Designing a minibinder for an ACT domain-containing protein

The target is an ACT domain-containing protein from Lactobacillaceae.

Target sequence: MNNYYVVDKSLLPESFSRVIEARKLLSTGKVKNVSEAVKKVGISRASYYKYKDFVYESENNKQRKAVISFLLNHRSGILSEVLNGISKTNANILTINQNIPINNMANVVISLDINNMNISVNEMMNRIRQFKDTSKVRLITIE

Starting binder sequence: DERRIRSVRIVVRAEVAEVVDLAWDLRERLARRTGAPWSFSITRRPGPPDEPPKDYVIELRRAQ

Computed backbone of the complex, before any changes:
């Protein structure tokens, strides 16, 4: 566990991707045994067993999340417009918290599943900053 | 007595933007009726893994 690195898969042998694919076929029940899995993905049983406990898909094994916050002017409809913009990035909205307004500004905190985003979190945040009624867009945490 | 209400919980099946608009409207109405500030949270309920969930829980809470 503690000795793992995260590496772009384009730098790794193609067989690592096939081990991951074979493991996924087994876990989802699309094949009934290792023999079928390795035949389907095009690797040997020996390669599968050699790597199966050492190579993992980081995005599927760890739910990547981001938590962002921003201030909104207290105006009907603006939060839903921001959320529609977030949805276009393929981020999945998990929770939304709108706190007590102070000085006609509402603090909003949103948690997101970012595994399937089509842009970076930083680019998404820049898009949120472009709404005229938002300010102080911050990344609270990213995992 | 509406002025004694401290919290409201609603389950809604809709797109998240519609859920947020509803939560915002309810917060405004509750604030006017109770004379107190309110906050809200929206949580997506889990659904089938291969389908988008459309059930959301809105929780509105009075500050006082």

All structures and binding effects here are computed rather than measured, and may be mistaken.

1. Following V20A, how does the binder compare with the starting design, the first reference? Prediction: It binds better. In the binder's first helix, V20 touches target L79, S80 and L83. Alanine keeps only L79, which binder F40 now reaches too, suggesting that a smaller side chain lets the surfaces settle together. This mutant becomes the reference.

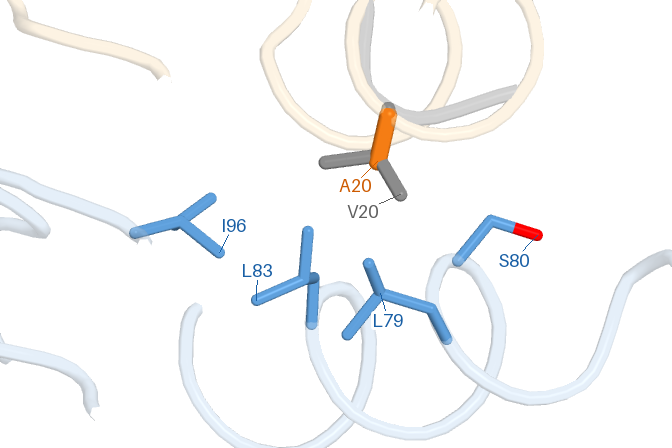
V20A beside target L79, S80, L83 and I96, with the old side chain gray, the new one orange and target residues blue. The close-ups each come from a single predicted structure, whose polar contacts are dashed; the discussion ignores those that don't recur across predictions.

2. Imagine a binder that differs from the reference only by A17G+S41T. How would its affinity compare? Prediction: Affinity is roughly unchanged. Helix position 17 trades packing against target S80 for a backbone hydrogen bond to it. In the binder's second strand, S41 only grazes target I96 and N97, whereas threonine hydrogen-bonds to N97. The new bonds bring no clear advantage, and the reference stays.

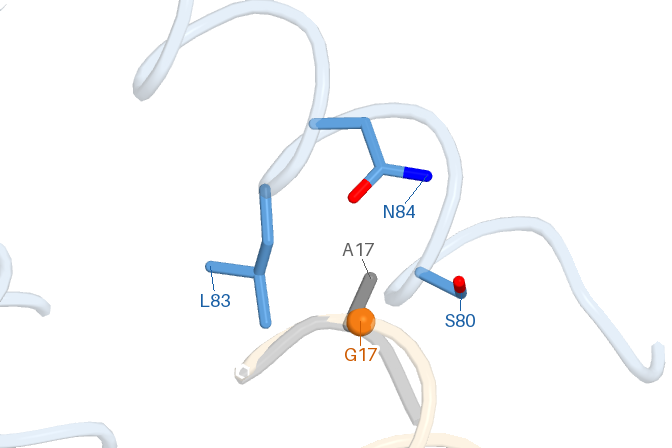
A17G with target S80, L83 and N84.

3. Does W38L+R44L impair binding? Prediction: No, binding is left intact. Both positions lie in the second strand, where 38 remains marginal beside target I100. L44 gives up arginine's hydrogen bond to target N92, but rests against target L94 and keeps the backbone bond to it, which may explain the tolerance. Neither replacement is kept.

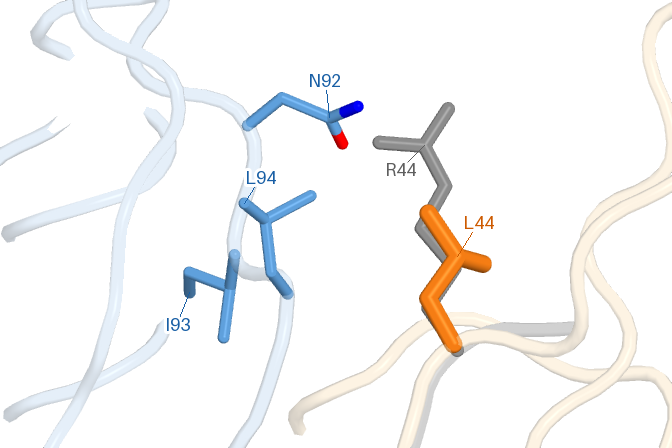
R44L with target N92, I93 and L94.

4. In the model, does A17G alone tighten or loosen the complex? Prediction: Neither. As in mutant 2, a backbone hydrogen bond to target S80 replaces alanine's packing, and binder V16 gains contact with target L83. The exchange appears to be even, so the reference stands.

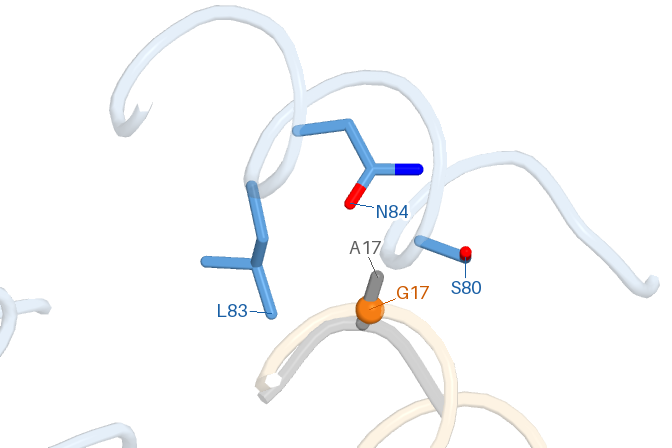
A17G near target S80, L83 and N84.

5. With A17G+W24F+S41T+P49S, how does binding compare with the reference? Prediction: The mutant binds better. Helix residue W24 touches target L72, H74, R75, L79 and Q98, while phenylalanine concentrates on the target loop of H74, R75 and S76. Binder G17 and T41 repeat their earlier hydrogen bonds, and loop position 49 makes no lasting contact either way. Since A17G+S41T is neutral, a better fit of the smaller ring is a plausible cause, though no mutant isolates it. All four replacements enter the reference.

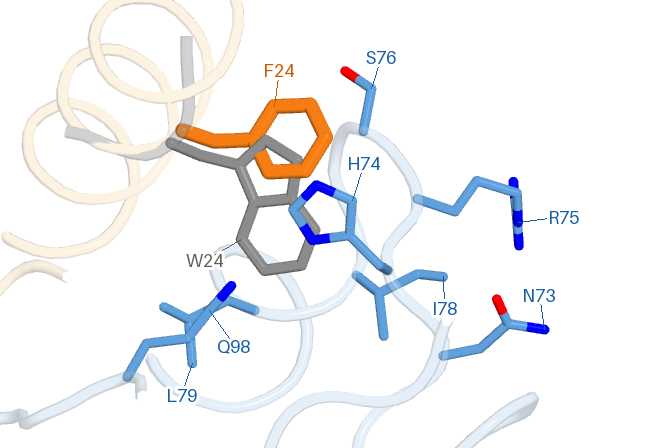
W24F among target H74, R75, S76, L79 and Q98.

6. Suppose the reference acquires E18D+A20V. What happens to its affinity? Prediction: It is far lower. Helix position 18 loses only a glancing contact with target S80. Valine reaches target L83 again, while binder F40 loses target L79. This reverses the changes in mutant 1, pointing to bulk at position 20 as the likely problem. The pair is dropped.

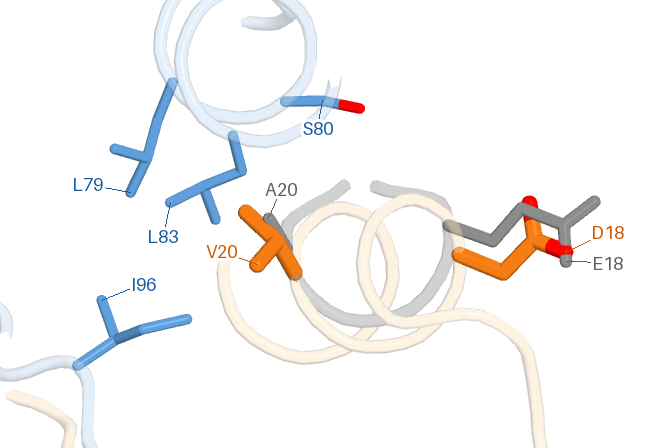
A20V and E18D with target L79, S80, L83 and I96.

7. Is binding impaired by F24L+T41I? Prediction: Yes, severely. L24 touches target L79 instead of the loop from H74 to S76, and I41 meets target N97 without threonine's hydrogen bond. The bonds from binder G17 to target S80 and binder E28 to target H74 also disappear. Either replacement could be responsible, and neither is kept.

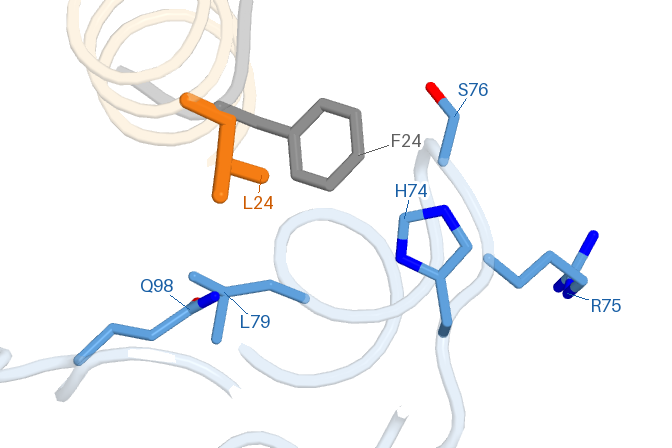
F24L with target H74, R75, S76, L79 and Q98.

8. Does D21N+F24M+P37S+S39K make the modelled complex tighter or looser? Prediction: Looser. M24 retains target H74 but not R75 or S76, and position 21 stays peripheral. In a binder loop, serine largely loses proline's contact with target I100, although K39 now reaches that residue as well as target N99. Losing the ring at 24 may matter, but the effects cannot be separated. The reference is unchanged.

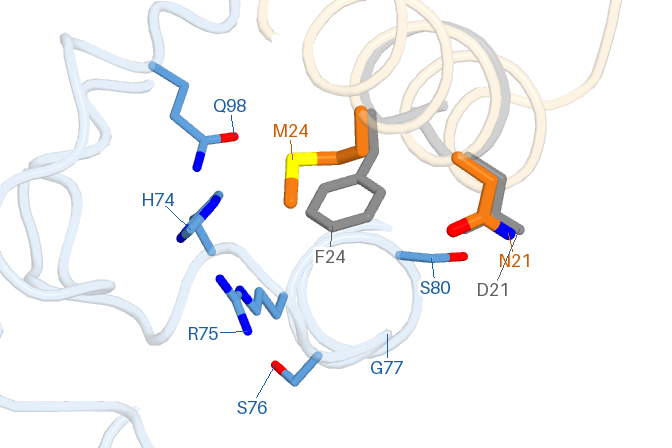
F24M and D21N with target H74, R75, S76, G77 and S80.

9. After R27Q+K54H, how well does the binder hold the target? Prediction: Better than the reference. Helix residue R27 hydrogen-bonds to target H74 and lies against it and P101. Glutamine gives up that packing but bonds to both H74 and target Q98, a bridge that may suit its shorter, neutral amide. Position 54, in the third strand, loses a faint contact with target N92. The contacts point to R27Q, but the replacements are only tested together, and both join the reference.

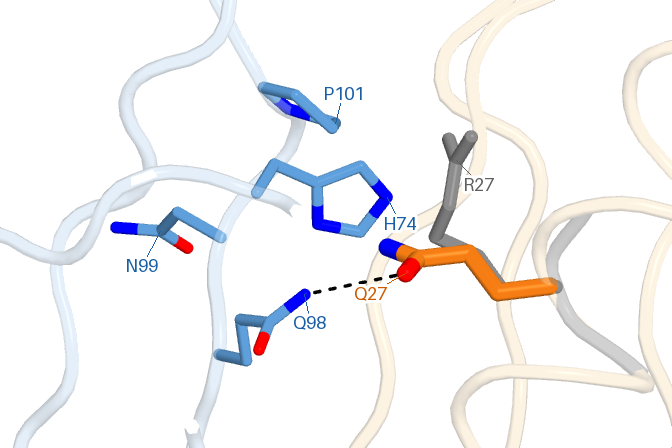
R27Q with target H74, Q98, N99 and P101.

10. Picture the reference with only G17S added. How would its affinity compare? Prediction: It is comparable. Serine replaces glycine's backbone bond to target S80 with packing, and hydrogen-bonds to target N84. Small residues seem largely interchangeable here, and G17 stays.

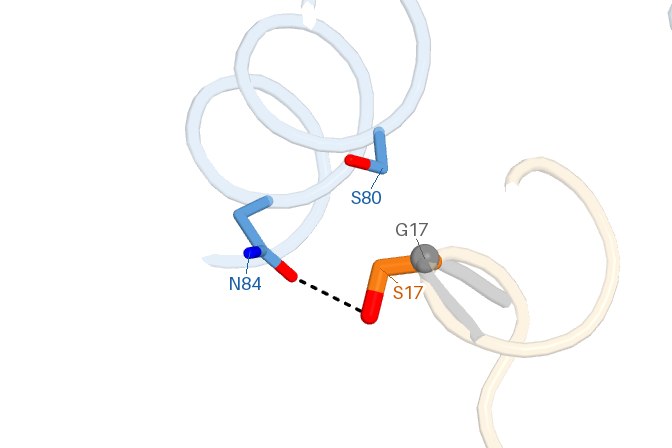
G17S with target S80 and N84.

11. Does V16S+R44L weaken binding? Prediction: Yes, it does. Helix residue V16 nestles against target L83 and I93, while serine instead hydrogen-bonds to target S87. Position 44 keeps its contacts with target L94. Because R44L is tolerated in mutant 3, lost hydrophobic packing at 16 is the likelier cause. The mutant is set aside.

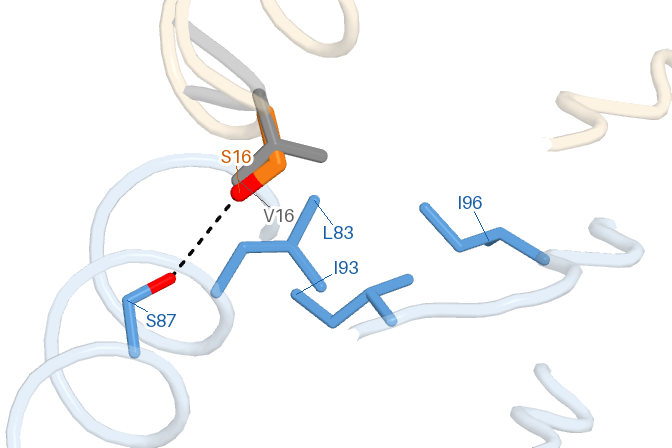
V16S with target L83, S87, I93 and I96.

12. In the model, does F40Y tighten or loosen the complex? Prediction: Neither, as it holds about equally well. This second-strand residue keeps its backbone bond and packing with target Q98. Tyrosine adds a hydrogen bond to Q98 but loses target L79, changes that may offset each other. F40 is retained.

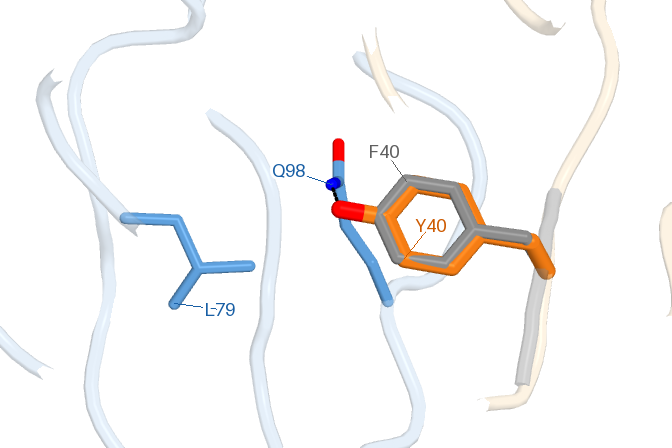
F40Y with target L79 and Q98.

13. Following F24M+Q27Y+E28Y+R44I, how does the binder compare with the reference? Prediction: It binds worse. M24 has little hold on the target loop that phenylalanine covers. Y27 keeps a bond to target H74 and leans on H74 and P101, but loses target Q98. Y28 bonds to the backbone of H74, the residue glutamate also engages, and I44 preserves the contacts with target L94. Methionine at 24 is again a suspect, though not isolated. Nothing is carried forward.

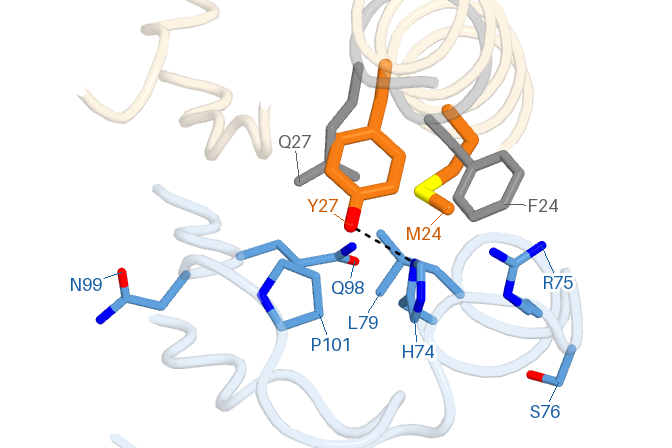
Q27Y and F24M with target H74, R75, S76, Q98 and P101.

14. If E18R is the only difference from the reference, how does affinity compare? Prediction: It is roughly the same. Either side chain merely brushes target S80, which probably explains why reversing the charge matters so little. E18 remains.

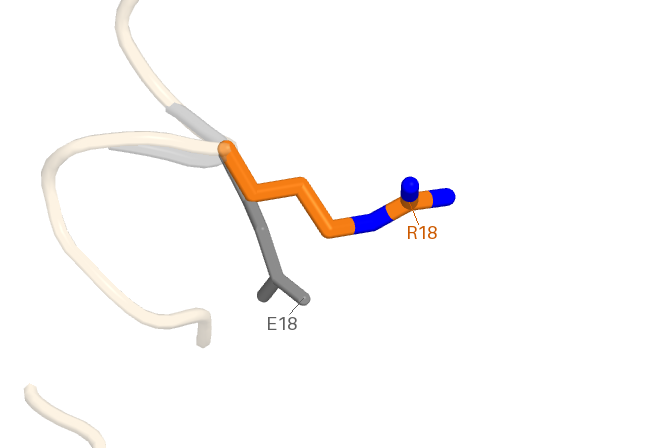
E18R, with no target residue close enough to be drawn.

15. Does F40L impair binding? Prediction: No, binding is preserved. Leucine loses target L79, and binder T41 loses its packing with target N97, but position 40 keeps its backbone bond and packing with target Q98. An aromatic ring therefore seems optional here. The reference stays.

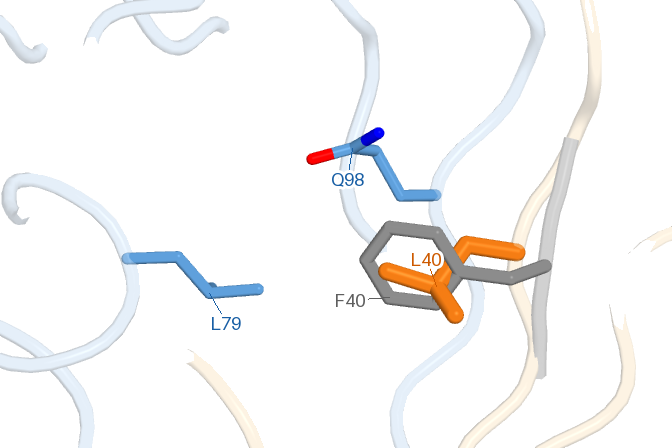
F40L with target L79 and Q98.

16. Is the modelled complex tightened or loosened by G17S+A20L+P37L+S39E? Prediction: It is greatly loosened. L20 extends to target L83, while binder F40 loses target L79 and binder F24 loses target R75 and S76. S17 lacks glycine's bond to target S80, L37 still meets target I100, and E39 adds contact with I100. Crowding at position 20 would agree with mutants 1 and 6, though the other replacements may contribute. None is adopted.

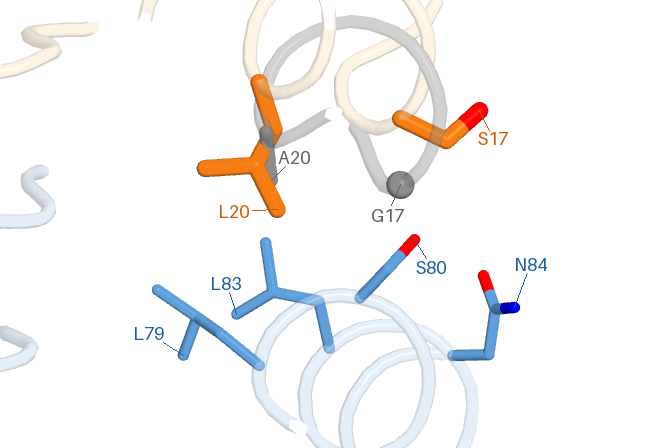
A20L and G17S with target L79, S80, L83 and N84.

The best design is mutant 9, which carries A17G+V20A+W24F+R27Q+S41T+P49S+K54H. It is predicted to bind far better than the starting design, and its interface is modelled with confidence.

Final sequence: DERRIRSVRIVVRAEVGEVADLAFDLQERLARRTGAPWSFTITRRPGPSDEPPHDYVIELRRAQ

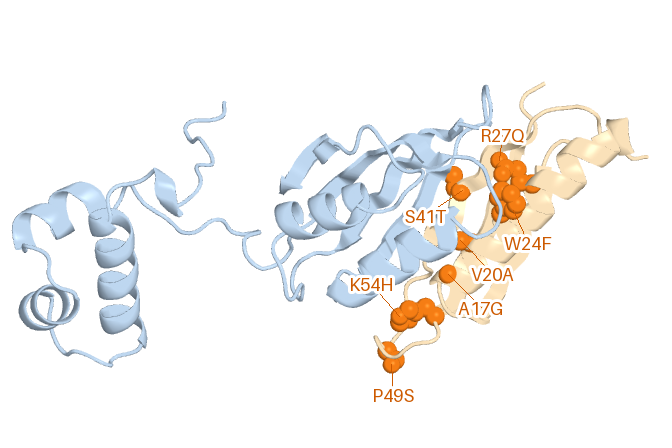
The final complex, with the target pale blue, the binder pale orange and side chains that differ from the start as orange spheres.

The predictions favor a binder that grips this target with a helix and a strand. On the helix, they favor hydrophobic valine at 16 against target L83 and I93, a small residue at 17, and alanine at 20 against target L79 and S80. Further along, they favor phenylalanine at 24 against the target's H74 to S76 loop, with Q27 bonding to target H74 and Q98 and E28 to H74. The preferences at 16, 24 and 27 are inferred from combined replacements.

On the strand, binder positions 40, 42 and 44 pair backbone to backbone with target Q98, I96 and L94, while nearby P37 and S39 cover target I100 and N99. Side chains seem freer here, with phenylalanine, tyrosine or leucine accepted at 40 and arginine or leucine at 44. The predictions argue against valine or leucine at 20, leucine or methionine at 24, and serine at 16, and an added hydrogen bond need not improve modelled binding when it comes at the cost of packing.